Designing a nanobody against a DUF4157 protein

A tyrosine on a helix of the target, a DUF4157 domain-containing protein from Cytophagales, sits where two loops of a nanobody meet. Around it lie other aromatic rings, a leucine and charged loops. All structures and binding outcomes here are computed, not measured.

Target sequence: MKFKGFLLNVSFLWVEGMAFFPFILLRHKSPDRFLLNHERIHLKQQLELGLILFYIWYLTEYLIRLARYRKHYLAYLHISFEKEAYQNQGDLDYLKTRTFWAFWKYL

Starting nanobody: EVQLVESGGGLVQPGGSLTLSCAASGFTFSDYNMAWYRQAPGKKRELVAFIVGEYTPSYMDSVKGRFTISRDNAKNSVYLQMNSLRAEDTAVYYCAASYPFSGGKSWGQGTLVTVSS

In silico complex, binder last:
Amino acid sequence: MKFKGFLLNVSFLWVEGMAFFPFILLRHKSPDRFLLNHERIHLKQQLELGLILFYIWYLTEYLIRLARYRKHYLAYLHISFEKEAYQNQGDLDYLKTRTFWAFWKYL
Amino acid sequence: EVQLVESGGGLVQPGGSLTLSCAASGFTFSDYNMAWYRQAPGKKRELVAFIVGEYTPSYMDSVKGRFTISRDNAKNSVYLQMNSLRAEDTAVYYCAASYPFSGGKSWGQGTLVTVSS
Repeated sequence: MKFKGFLLNVSFLWVEGMAFFPFILLRHKSPDRFLLNHERIHLKQQLELGLILFYIWYLTEYLIRLARYRKHYLAYLHISFEKEAYQNQGDLDYLKTRTFWAFWKYL
Repeated sequence: EVQLVESGGGLVQPGGSLTLSCAASGFTFSDYNMAWYRQAPGKKRELVAFIVGEYTPSYMDSVKGRFTISRDNAKNSVYLQMNSLRAEDTAVYYCAASYPFSGGKSWGQGTLVTVSS
């Protein structure tokens, strides 16, 4: 099943886009396609872990990375979910061949 | 305040090459995602290339293999190497900076690239 998510336009969103299974929240009506692919990678991660565990894991990794790097941006970039998403967002066919729990390789 | 200044645009023949540069100031350059956009006459601005940290850059399909985005954090600069230029690449090219935890983008003034014989 190739679920792409339900797109919701949220004009007051503080970021450009956010994945919240089954929805992708978008600040602008015409998102860049790399942004869409990025958020669809997150939907797959959320489907694999469940939404609650995904965010608990996300926050836990963030805090560990923040303690290590002491910079918000570096902590964010080194979260395994974000590493997977950023590394692969430019390949619009990535989700066709993505393996189960692929984010694990980015820990 | 964020300032982005593009340079390197000009007139070039089809099949030629051009390097665009974008000098950044007024922010911590290494904390920002950088991109090149372009806007052809009568068209909406479109994302050409996007670079985040040390990750593999993203490119629109029509420029893959011809364009290369790179950044030099020591020089607070981002570059777009454009090879095998085509008439359809004619546009004003804009440098853009974004911070991942806030919406919106900062834009430069643009630099015109014209591909014509």

That tyrosine is the target's Y73. Numbering runs sequentially along each chain, not by an antibody scheme. Each trial changes the running best nanobody in its binding loops, CDR1 to CDR3, and the contact partners named are always target residues.

Q: In CDR2, F50 rests against the target's F34 and Q89. Should F to L at position 50 bind worse than the starting design?

A: No, it is predicted to bind better and becomes the running best. L50 keeps only F34, and the binder's T56 loses a backbone hydrogen bond to Q87. Lost contacts do not explain a gain, but leucine may fit more easily beside F34.

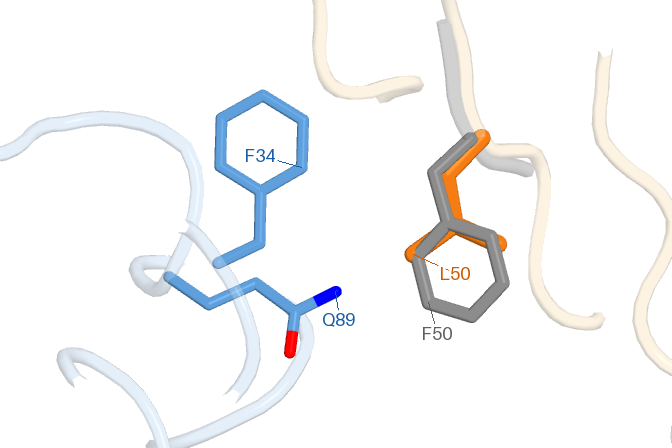
F to L at position 50 near F34 and Q89, with the old side chain gray, the new one orange and target residues blue. In every panel, a dashed line is a polar contact in that particular model; the description keeps to bonds found in a majority of the models.

Q: L50 and S58 in CDR2 both touch the target's F34. What is the impact of L to Y at position 50 with S to R at position 58?

A: Strongly negative, by prediction, and both are dropped. No reliable complex emerges. Either larger side chain could crowd F34.

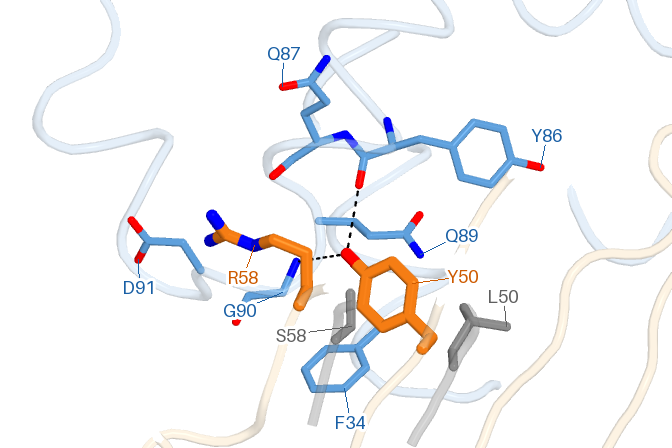
L to Y at position 50 and S to R at position 58, near target F34, Y86 and Q89.

Q: In CDR3, F101 lies against the target's H72 and Y76. What would you anticipate from F to S at position 101?

A: A decline in predicted binding, so F101 stays. Serine hydrogen-bonds to H72 but leaves Y76, and the binder's G104 and K105 lose their links to E16 and D32. Y76 probably prefers a nonpolar partner.

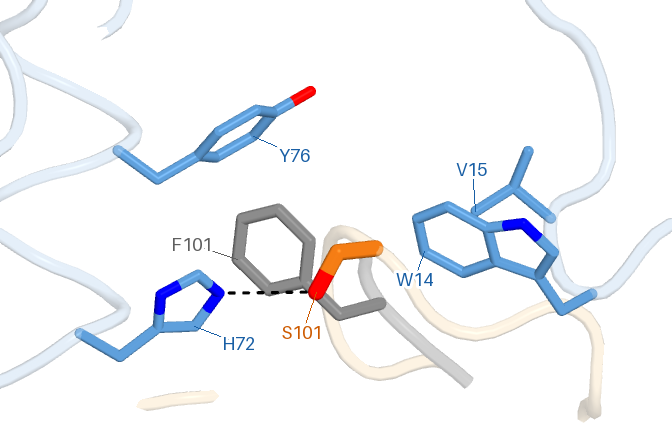
F to S at position 101, near target H72 and Y76.

Q: V52 in CDR2 touches the target's Y86. In CDR3, S98 has no regular partner and F101 meets H72 and Y76. Do V to A at position 52, S to K at position 98 and F to L at position 101 strengthen binding?

A: Yes, predicted binding improves, and all three carry forward. A52 and L101 keep the same partners, and K98 has no lasting one. The binder's Y32, N33 and T56 gain hydrogen bonds to Y73, Y86 and Q87, respectively. Smaller side chains may let the loops settle closer, though no single change can be credited.

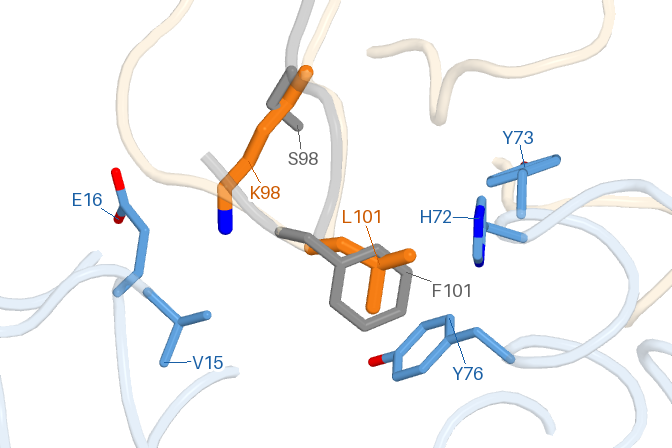
F to L at position 101 and S to K at position 98, near target E16, H72 and Y76.

Q: D31 in CDR1 forms a salt bridge with the target's K71 and touches Y73, while the binder's S58 touches F34 and hydrogen-bonds to Q89. Should D to A at position 31 with S to H at position 58 bind worse than the running best?

A: Yes, far worse by prediction, and neither is kept. The nanobody cannot be placed reliably. Removing the charge, crowding F34 or both could be responsible.

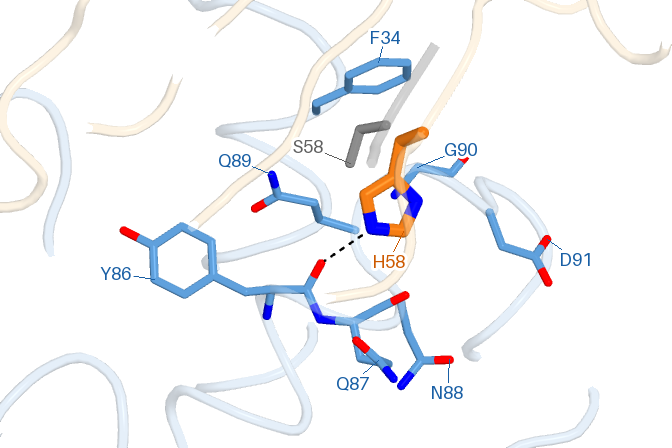
S to H at position 58, near target F34 and Q89.

Q: G53 in CDR2 only grazes the target's Y73 and L77. How would you describe the impact of G to R at position 53?

A: Strongly negative in the model, so glycine stays. There is no trustworthy bound structure to inspect, but a long, charged side chain may suit this largely nonpolar patch poorly.

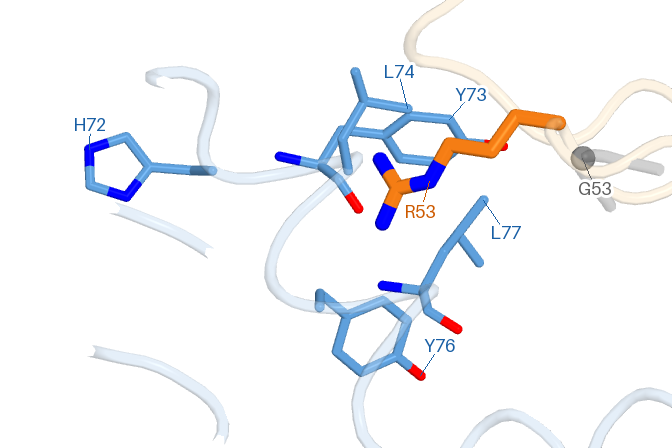
G to R at position 53, laid onto the earlier design's pose near target Y73, L74 and L77.

Q: N33 in CDR1 hydrogen-bonds to the target's Y73 and Y86. If you try N to A at position 33, what do you expect?

A: A large predicted decline, so N33 stays. Alanine holds no partner, and the binder's Y32 loses its bond to Y73, although its K98 gains a salt bridge with E16. Asparagine's amide likely anchors CDR1 between the two tyrosines.

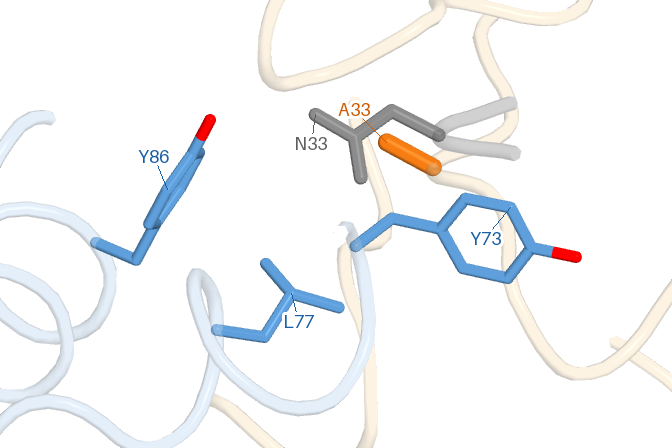
N to A at position 33, near target Y73, L77 and Y86.

Q: Y55 in CDR2 lies against the target's L77, K83 and Y86 and hydrogen-bonds to the L77 backbone. Y99 in CDR3 touches Y73. Do Y to L at position 55 and Y to E at position 99 strengthen binding?

A: Yes, by prediction, and both join the running best. L55 loses the hydrogen bond but keeps those neighbours and adds Q87, while E99 has no regular partner. Among other shifts, the binder's N33 gains a backbone bond to Y73 and its L101 leaves H72. Leucine may fit this helical surface better, but the two changes are not separated.

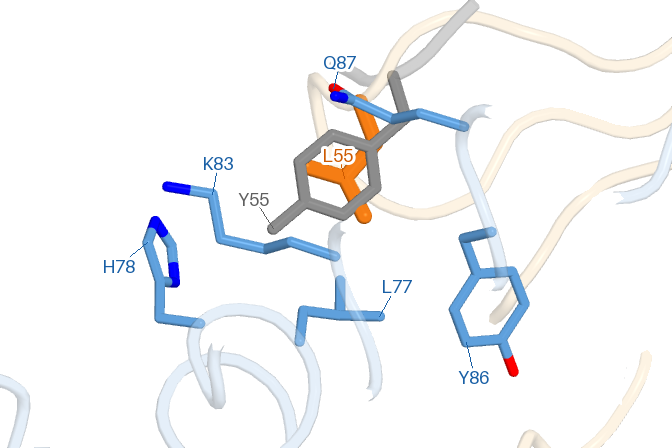
Y to L at position 55, near target L77, K83, Y86 and Q87.

Q: Y32 in CDR1 hydrogen-bonds through its backbone to the target's Y73. Should Y to L at position 32 bind worse?

A: No, predicted binding is about the same, and Y32 stays. The bond survives, presumably because it does not need the ring.

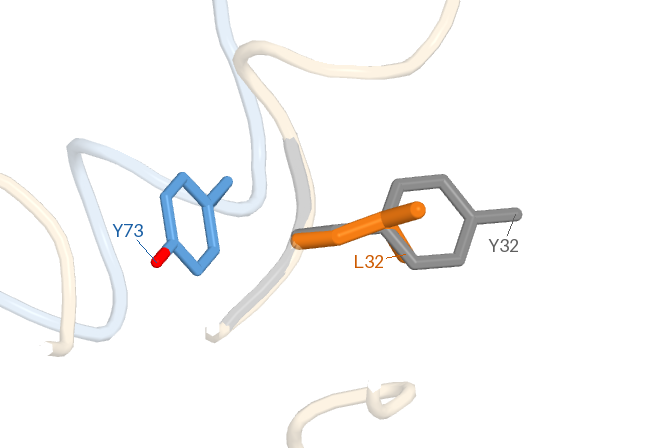
Y to L at position 32, near target Y73.

Q: The binder's G53 now makes a backbone hydrogen bond to the target's Y73. What impact does G to R at position 53 have in this setting?

A: A strongly negative one, by prediction, and it is discarded. Again no dependable complex forms, suggesting that the patch still cannot accommodate arginine.

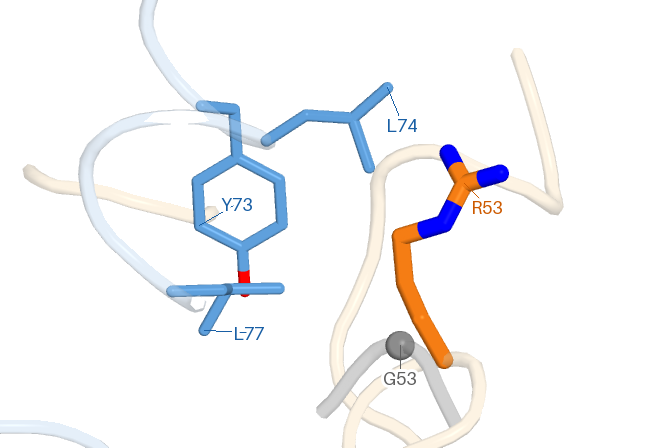
G to R at position 53, near target Y73, L74 and L77.

Q: L55 touches the target's L77, K83, Y86 and Q87, and the backbone of S102 in CDR3 bonds to R27. What would you anticipate from L to Y at position 55 with S to T at position 102?

A: A large predicted decline, so neither is kept. Y55 regains its L77 hydrogen bond but leaves Q87, while T102 keeps R27 and adds W14. The binder's N33 loses its backbone bond to Y73, hinting that added bulk at either position shifts the nanobody.

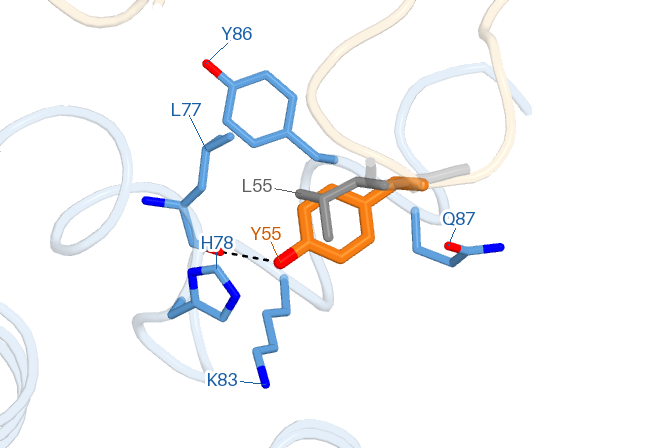
L to Y at position 55, near target L77, K83, Y86 and Q87.

Q: P100 in CDR3 sits against the target's Y73 and Y76. Does P to A at position 100 strengthen binding?

A: No, modelled binding stays about the same, and proline remains. Alanine touches both rings too, so a small nonpolar side chain seems sufficient.

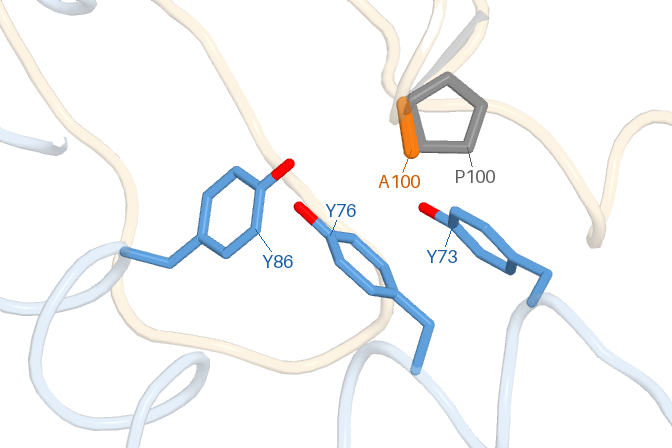
P to A at position 100, near target Y73 and Y76.

Q: L50 touches the target's F34, while the binder's L101 touches Y76 and bonds backbone to backbone with E16. Should L to F at both positions 50 and 101 bind worse?

A: Yes, it is predicted to be worse, and both leucines stay. F50 adds Y86, and F101 adds H72 but loses the E16 bond. The binder's N33 loses its Y86 bond and its backbone bond to Y73. The rings may displace these polar links.

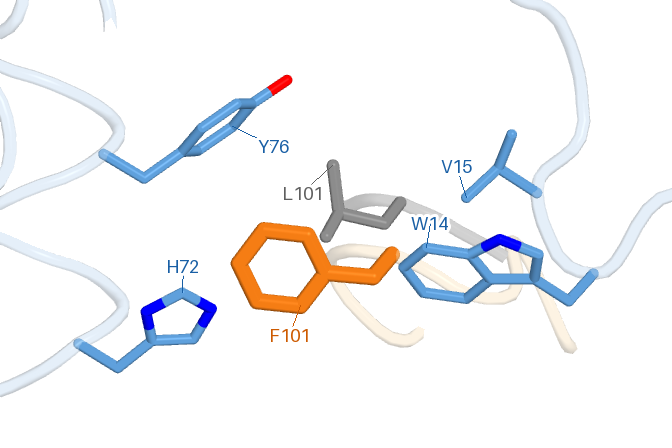
L to F at position 101, near target H72 and Y76.

Q: The binder's Y32 still bonds through its backbone to the target's Y73. What is the impact of Y to F at position 32?

A: Negligible, by prediction, so the running best stands. F32 keeps the bond, and the hydroxyl appears dispensable.

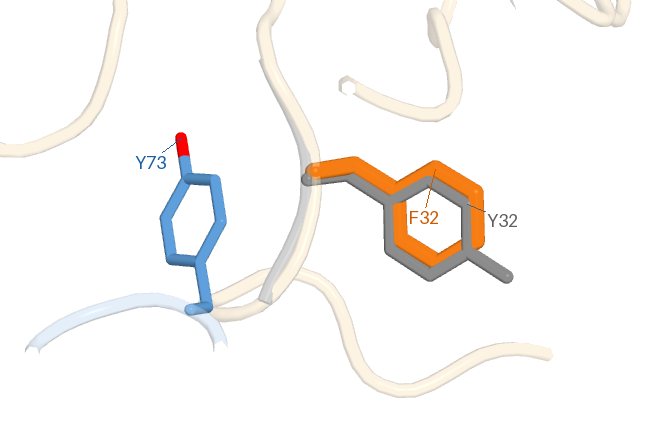
Y to F at position 32, near target Y73.

Q: The backbones of the binder's G53 and L101 bond to Y73 and E16, respectively, and L101 touches Y76. What do you expect from G to Y at position 53 with L to P at position 101?

A: A predicted decline, and both are dropped. Those contacts persist, Y53 presses against Y73, L74 and L77, and P101 adds W14 and V15. However, the binder's D31 and S58 lose packing with Y73 and Q89. Strain is possible, but the contacts give no clear explanation.

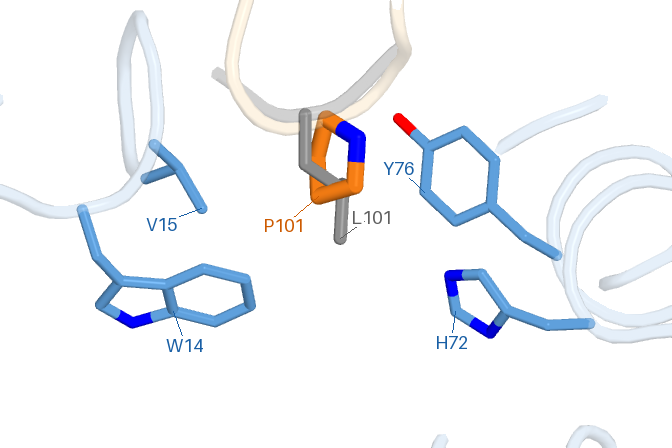
L to P at position 101, near target W14, V15 and Y76.

Q: In CDR2, T56 touches the target's Q87 and makes a backbone bond to it. S58 touches F34 and Q89 and hydrogen-bonds to Q89 and the Y86 backbone. Do T to Y at position 56 and S to L at position 58 strengthen binding?

A: No, predicted binding gets much weaker, and neither is kept. Y56 spreads over L77, K83, Y86 and Q87, bonding to the L77 backbone instead of Q87. L58 touches F34, Q89 and G90 without serine's hydrogen bonds, and CDR1 loosens from Y73. The extra packing probably cannot replace the lost bonds.

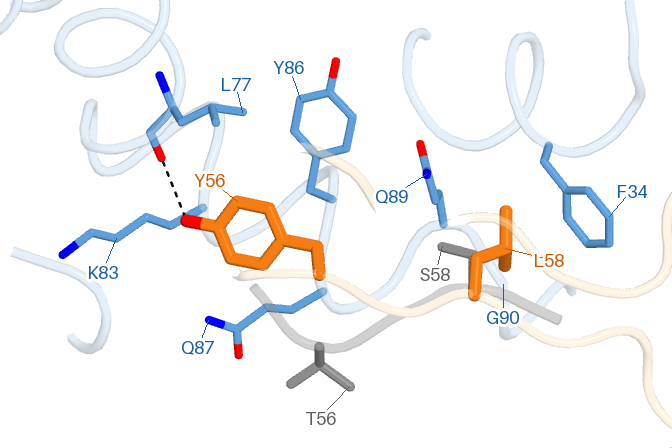
T to Y at position 56 and S to L at position 58, near target F34, Y86, Q87 and Q89.

The overall best carries L50, A52, L55, K98, E99 and L101. It is predicted to bind far better than the start, with a confidently modelled interface.

Final nanobody: EVQLVESGGGLVQPGGSLTLSCAASGFTFSDYNMAWYRQAPGKKRELVALIAGELTPSYMDSVKGRFTISRDNAKNSVYLQMNSLRAEDTAVYYCAAKEPLSGGKSWGQGTLVTVSS

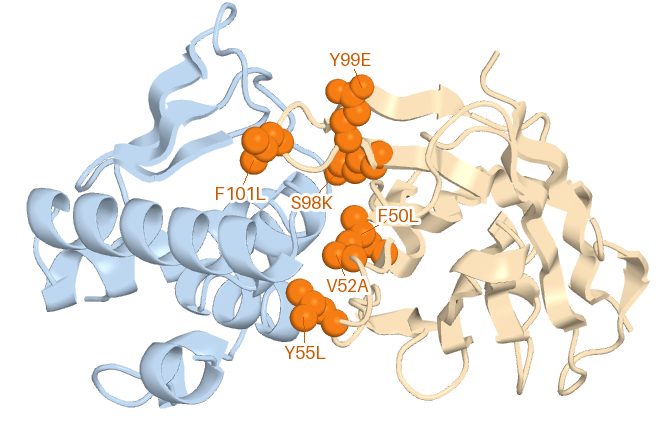
The final complex, with the target pale blue, the binder pale orange and side chains that differ from the start as orange spheres.

The predictions favor a binder whose N33 hydrogen-bonds to the target's Y73 and Y86, supported by modest nonpolar side chains: leucine at 50 against F34, alanine at 52 and leucine at 55 against L77 and Y86, and proline or alanine at 100 and leucine at 101 against Y76. Of the retained changes, only that at 50 is tested alone. Modelled salt bridges join the binder's D31 to K71, E46 to R33, K98 to E16 and D32, and K105 to D32. Position 32 acts through its backbone and tolerates leucine or phenylalanine.

The predictions disfavor alanine at 33, arginine at 53 and serine at 101. They also lean against aromatic rings at 50, 55 and 56 and against replacing the small, polar S58 with anything bulky, although most of that evidence comes from combined changes.